Q: The target is small ribosomal subunit protein bS6 from Bacteria division WOR-3: MGGKLNNYEIAALLTPDLSERDVQKFIRELKGLLEKHGATEIGQEKVERRPLAYQVKKHTEGYYIFIDFTAPATAPQDIRNEFRHREELLRLAFIRKPLPQTKPEPEPAEEPAPEVENG

The starting minibinder is: SPEEEYRARIRRAFYLIAGSPGIEAIRRGEEPEEEEEDPYFYVFDLEEFMRLAEIAERILERRRAEEAAAQ

A: All structures and binding effects described here are computed, not measured.

Q: The first step is p.Phe44Tyr/p.Arg63Leu. Binder Phe44 rests on target Ala93, and Arg63 hydrogen-bonds to target Tyr54. What happens?

A: The pair is predicted to be neutral, so the starting design remains the incumbent. Both contacts go, but Leu63 still touches target Tyr54, and Tyr44 keeps backbone hydrogen bonds to target Phe94 and Arg96, which may matter more than its ring.

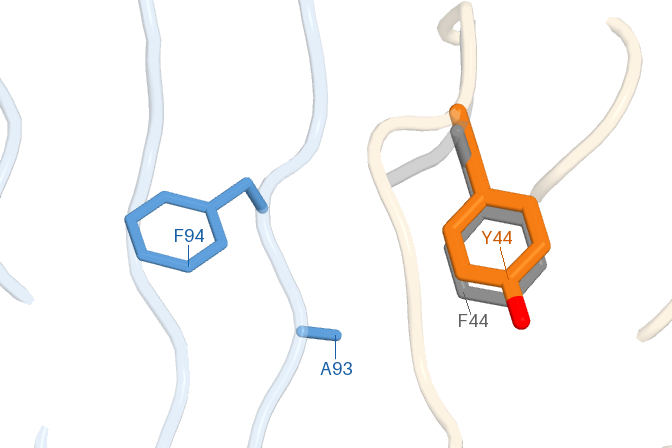
Binder p.Phe44Tyr beside target Ala93 and Phe94, with the old side chain gray, the new orange and target residues blue. Only one of the repeated predictions is pictured each time, with dashes for its possible hydrogen bonds; a bond that most other predictions lack is treated as absent in the text.

Q: And p.Arg12Glu/p.Pro39Gly? Binder Arg12 has no lasting contact, while Pro39 grazes target Leu89, Leu90 and Arg91.

A: Predicted affinity increases, and both replacements are kept. Glu12 makes no lasting contact either, but Gly39's backbone hydrogen-bonds to target Arg91, perhaps because glycine frees the loop.

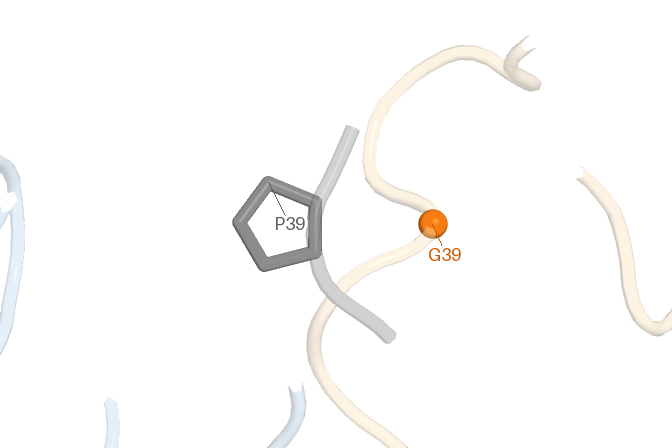
Binder p.Pro39Gly, with the old binder overlaid on the new pose.

Q: In p.Ile26Phe/p.Phe41Leu, binder Ile26 starts against target Tyr54, and Phe41 against target Pro76, Arg80, Leu92 and Phe94.

A: This is expected to hurt. Phe26 leaves target Tyr54 and the smaller Leu41 misses target Pro76; either loss could be responsible.

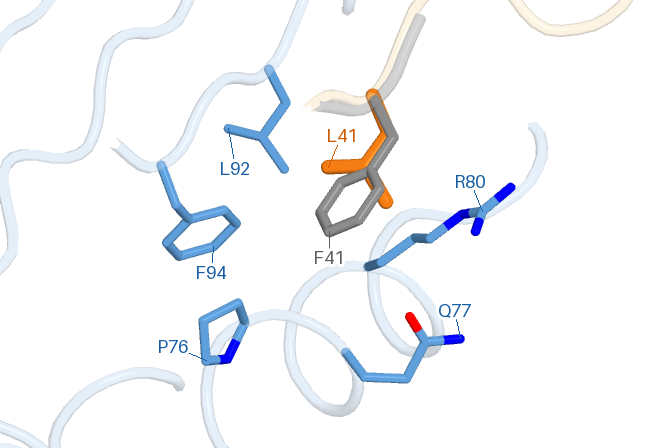
Binder p.Phe41Leu with target Pro76, Arg80, Leu92 and Phe94.

Q: What about p.Phe44Ile/p.Leu60Tyr? The old side chains touch target Ala93 and Tyr54, respectively.

A: Predicted binding is essentially unchanged, and the incumbent stays. Ile44 trades target Ala93 for Ile95, keeping its backbone bonds, while Tyr60 touches target Ala53 and Tyr54. The old and new packing seem comparable.

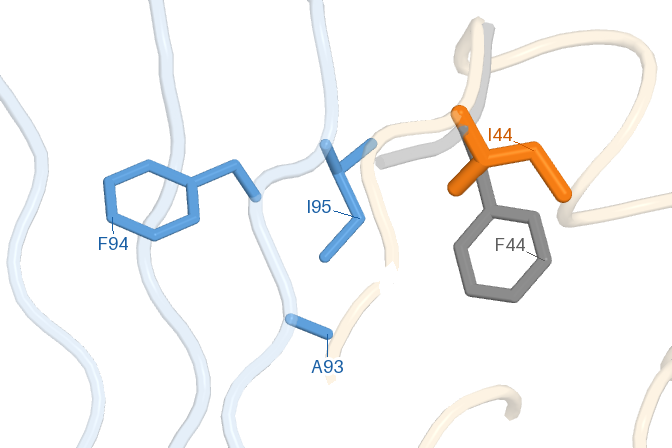
Binder p.Phe44Ile with target Ala93, Phe94 and Ile95.

Q: Take p.Ser20Tyr/p.Asp38Glu. Binder Ser20 touches target Tyr54 and hydrogen-bonds through its backbone to target Arg91; Asp38 has no steady partner.

A: The step is predicted to be harmful. Tyr20 keeps only the Tyr54 contact, and Glu38 gains nothing. Binder Ile10 and Phe14 also lose some packing, suggesting that the first helix sits less well.

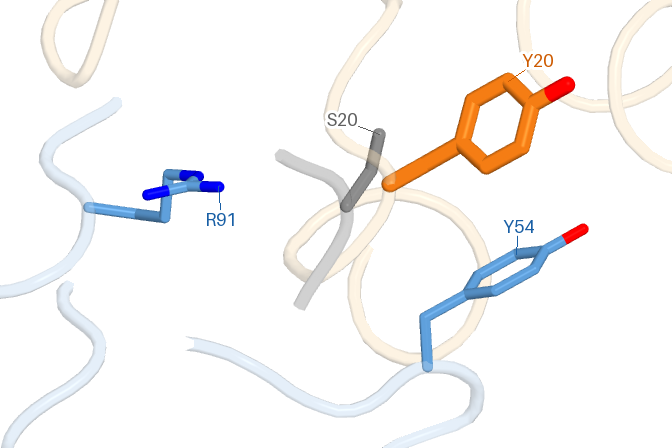
Binder p.Ser20Tyr with target Tyr54 and Arg91.

Q: How does p.Tyr15His/p.Phe41Leu fare? Binder Tyr15 hydrogen-bonds to target Glu48 and lies against target Arg50, Tyr64 and Phe66; Phe41 covers the target's Pro76–Phe94 patch.

A: Predicted affinity decreases sharply. His15 retains those partners and adds a hydrogen bond to target Arg50, but Leu41 loses target Pro76 and Phe94, and binder Arg7 loses its salt bridge to target Glu9. Smaller side chains may loosen both sites.

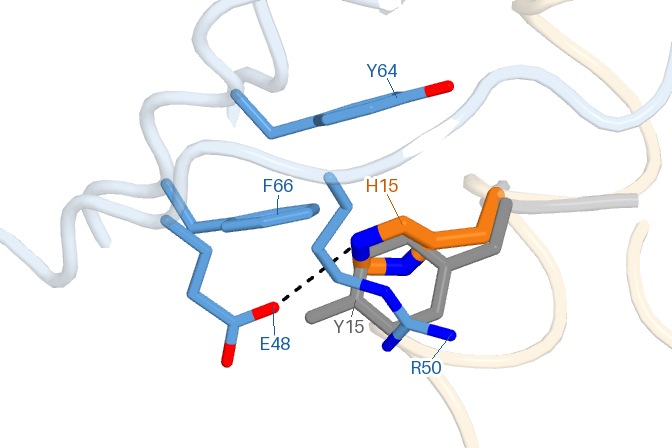
Binder p.Tyr15His with target Glu48, Arg50, Tyr64 and Phe66.

Q: Then p.Tyr15Ala/p.Leu16Asp? Binder Tyr15 has those same contacts, and Leu16 brushes target Ala53 and Tyr54.

A: Predicted binding is reduced. Ala15 reaches only target Tyr64, and Asp16 just skims target Ala53. New salt bridges from binder Arg11 and Glu12 apparently cannot offset the lost ring and hydroxyl.

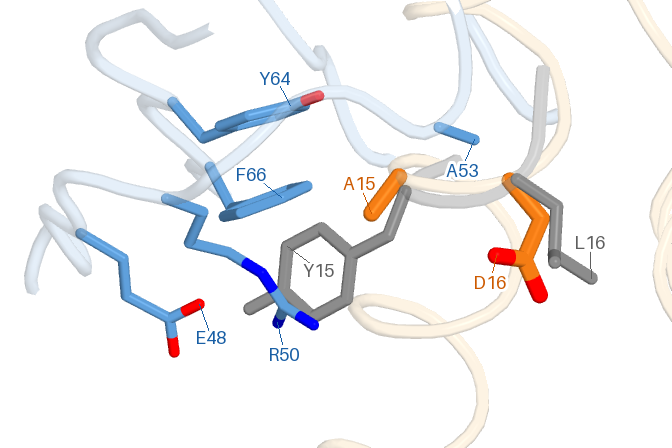
Binder p.Tyr15Ala/p.Leu16Asp with target Glu48, Arg50, Ala53, Tyr64 and Phe66.

Q: Consider p.Arg7Glu/p.Ile10Thr. Binder Arg7 forms salt bridges with target Glu9 and Asp68, while Ile10 contacts target Glu9, Ile95 and Lys97.

A: They are predicted to be deleterious. Glu7 pairs with target Lys46 but puts negative charge near target Asp68, and Thr10 hardly reaches the surface. Repulsion and lost packing probably both contribute.

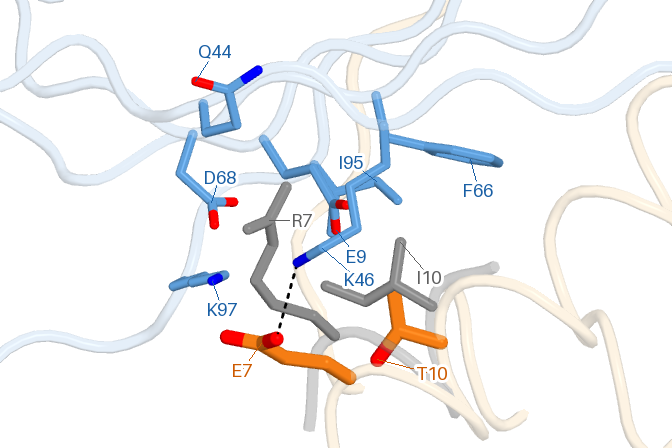
Binder p.Arg7Glu/p.Ile10Thr with target Glu9, Lys46, Asp68, Ile95 and Lys97.

Q: What of p.Ala18Ile/p.Tyr42Ile? Binder Ala18's backbone hydrogen-bonds to target Arg91, and Tyr42's to target Leu92 and Phe94.

A: The combination is expected to hurt. Ile42 preserves the strand pairing, and Ile18 exchanges its hydrogen bond for packing on target Leu13, Tyr64, Arg91 and Ala93. That bulk may shift the first helix, since binder Arg7 and Ile10 lose contacts with target Glu9.

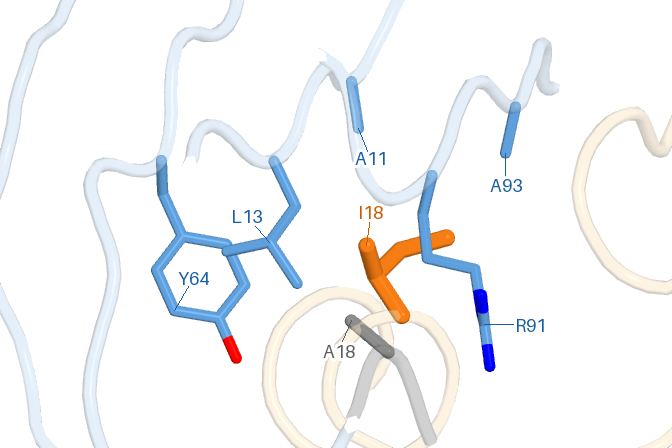
Binder p.Ala18Ile with target Leu13, Tyr64, Arg91 and Ala93.

Q: Now p.Tyr40Phe/p.Phe41Ile. Binder Tyr40 pairs its backbone with target Leu92, next to Phe41 on its patch.

A: Here predicted affinity decreases. Phe40 leans on target Arg91 without the backbone bond, and Ile41 misses target Pro76 and Phe94. Like leucine, isoleucine seems too small to span this surface.

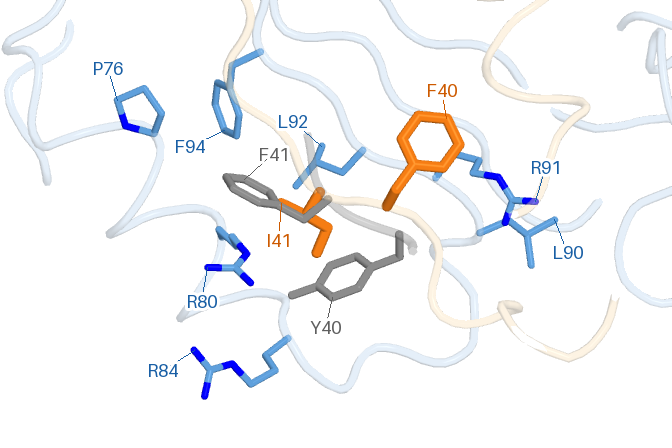
Binder p.Tyr40Phe/p.Phe41Ile with target Pro76, Arg80, Arg91, Leu92 and Phe94.

Q: And p.Arg11Leu/p.Ile17Gln? Binder Arg11 lies against target Phe66 and the like-charged Lys46; Ile17 has no stable contact.

A: This is predicted to be strongly deleterious. Gln17 reaches target Tyr54, but Leu11 finds no steady partner, the binder shifts, and its Arg7 leaves target Asp68. Arginine's long side chain may provide packing that outweighs the repulsion.

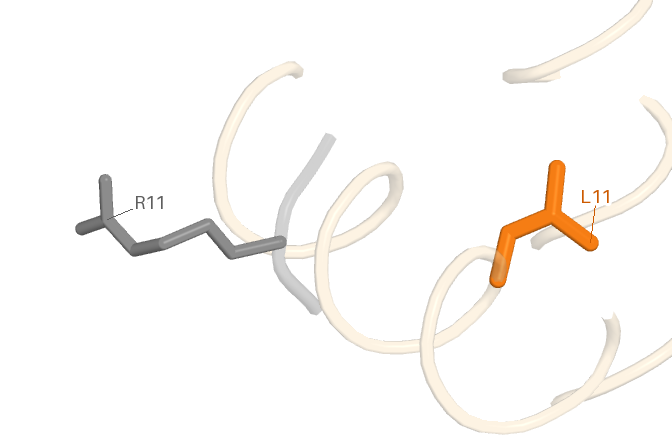
Binder p.Arg11Leu, with the old binder superimposed on the new pose.

Q: With p.Arg7Trp/p.Phe41Ile, the old residues are the arginine bridging target Glu9 and Asp68 and the ring spanning target Pro76 and Phe94.

A: Predicted binding is greatly reduced. Trp7 touches target Glu9 and Lys46 but cannot form salt bridges, and Ile41 again covers less surface. Two anchors probably weaken together.

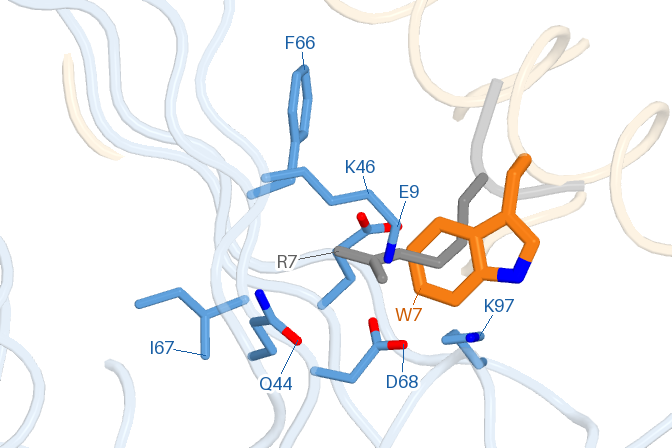
Binder p.Arg7Trp with target Glu9, Lys46 and Asp68.

Q: How about p.Ser20Phe/p.Leu46Tyr? Binder Ser20 contacts target Tyr54 and Arg91; Leu46 rests on target Ile95 and Pro98, its backbone bonded to target Arg96.

A: The pair is predicted to be beneficial and joins the incumbent. Tyr46 keeps leucine's contacts, and binder Tyr6 now meets target Lys97. Phe20 only grazes target Tyr54 and, like Tyr20, loses the Arg91 bond. The contacts do not clearly explain the gain.

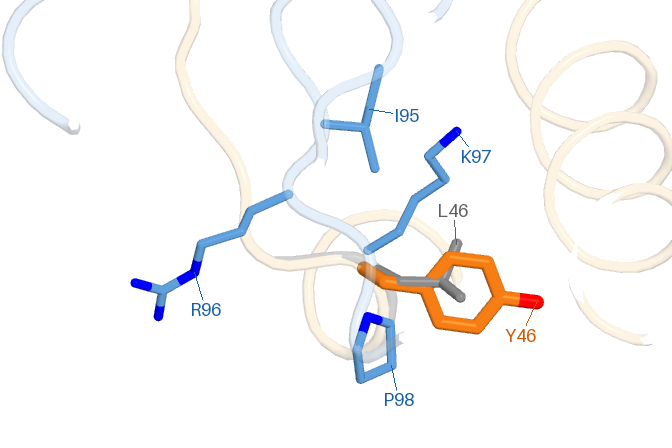
Binder p.Leu46Tyr with target Ile95, Arg96, Lys97 and Pro98.

Q: Next is p.Phe14Trp/p.Tyr42Phe. Binder Phe14 sits among target Ala11, Ala12, Leu13, Tyr64 and Phe66; Tyr42 pairs with target Leu92 and Phe94.

A: These are expected to help, and both carry forward. Trp14 gives up target Leu13 but reaches target Arg91 and Ala93 and hydrogen-bonds to target Ala12's backbone. Phe42 keeps the pairing and also touches Ala93. The indole plausibly fills this hollow better while supplying a donor that phenylalanine lacks.

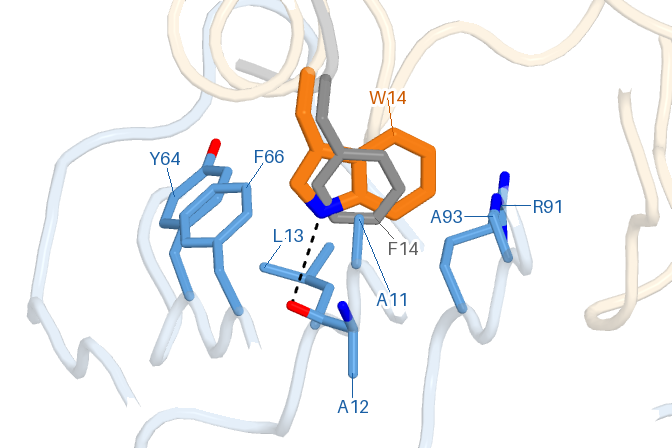
Binder p.Phe14Trp with target Ala11, Ala12, Tyr64, Phe66, Arg91 and Ala93.

Q: What does p.Asp38Pro/p.Phe44Val do? Binder Asp38 now brushes target Arg91, and Phe44 rests on target Ala93.

A: It is predicted to be harmful. Pro38 touches target Lys57, Val44 moves to target Ile95, and binder Tyr40 loses contacts with target Arg80 and Leu89. Since Ile44 packed similarly in a neutral step, I suspect the proline distorts the loop.

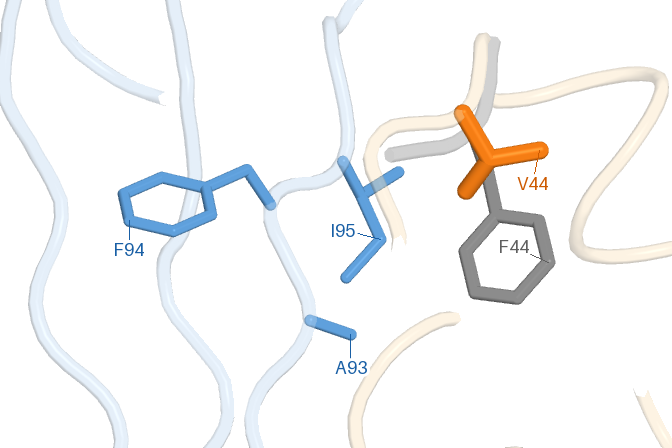
Binder p.Phe44Val with target Ala93, Phe94 and Ile95.

Q: And p.Phe42Met/p.Phe49Val? Binder Phe42 touches target Ala93 alongside its strand pairing, and Phe49 touches target Ile95.

A: Predicted affinity decreases steeply. Val49 still reaches Ile95 and Met42 stays paired, but it loses Ala93, and binder Trp14 loses its hydrogen bond. The two rings may brace the binder's core.

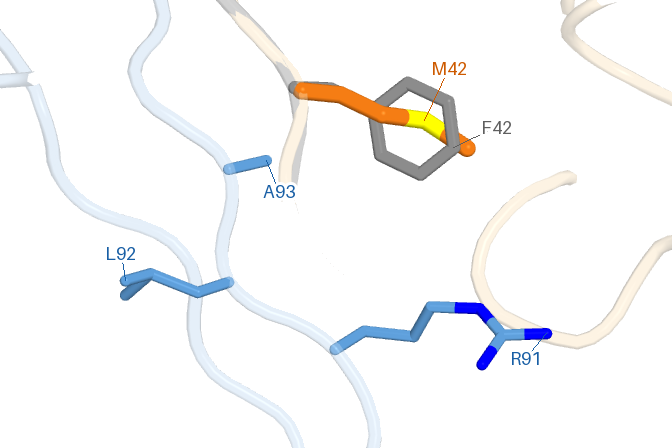
Binder p.Phe42Met with target Arg91, Leu92 and Ala93.

Q: Which design is best overall?

A: The one carrying p.Arg12Glu/p.Phe14Trp/p.Ser20Phe/p.Pro39Gly/p.Tyr42Phe/p.Leu46Tyr, predicted to bind far better than the start: SPEEEYRARIREAWYLIAGFPGIEAIRRGEEPEEEEEDGYFFVFDYEEFMRLAEIAERILERRRAEEAAAQ

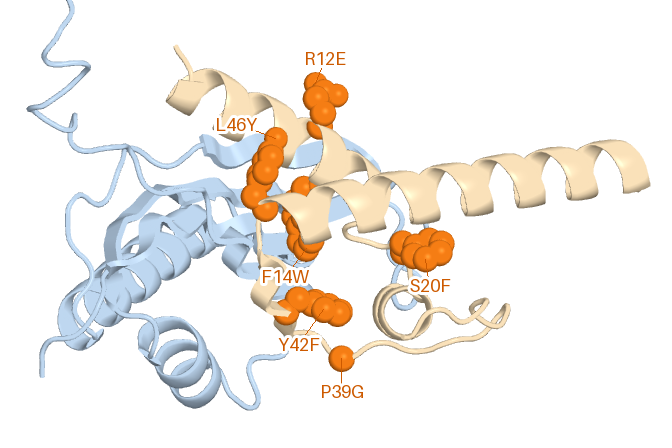
The final complex, with the target pale blue, the binder pale orange and replaced side chains as orange spheres.

Q: What does this target want from a binder?

A: Replacements came in pairs, so individual preferences are inferred. The predictions favor a binder strand, around residues 40–46, paired with target Leu92, Phe94 and Arg96, with glycine just before it and aromatic rings at 41, 42, 46 and 49. Position 44 tolerates tyrosine or isoleucine.

On the binder's first helix, they favor Trp14 in the hollow by target Ala12, Tyr15 reaching target Glu48, Arg7 facing target Asp68, and the packing of Ile10 and Arg11. They argue against removing the positive charge at 7, shrinking 15 or 41, enlarging 18, or stripping the rings from 42 and 49.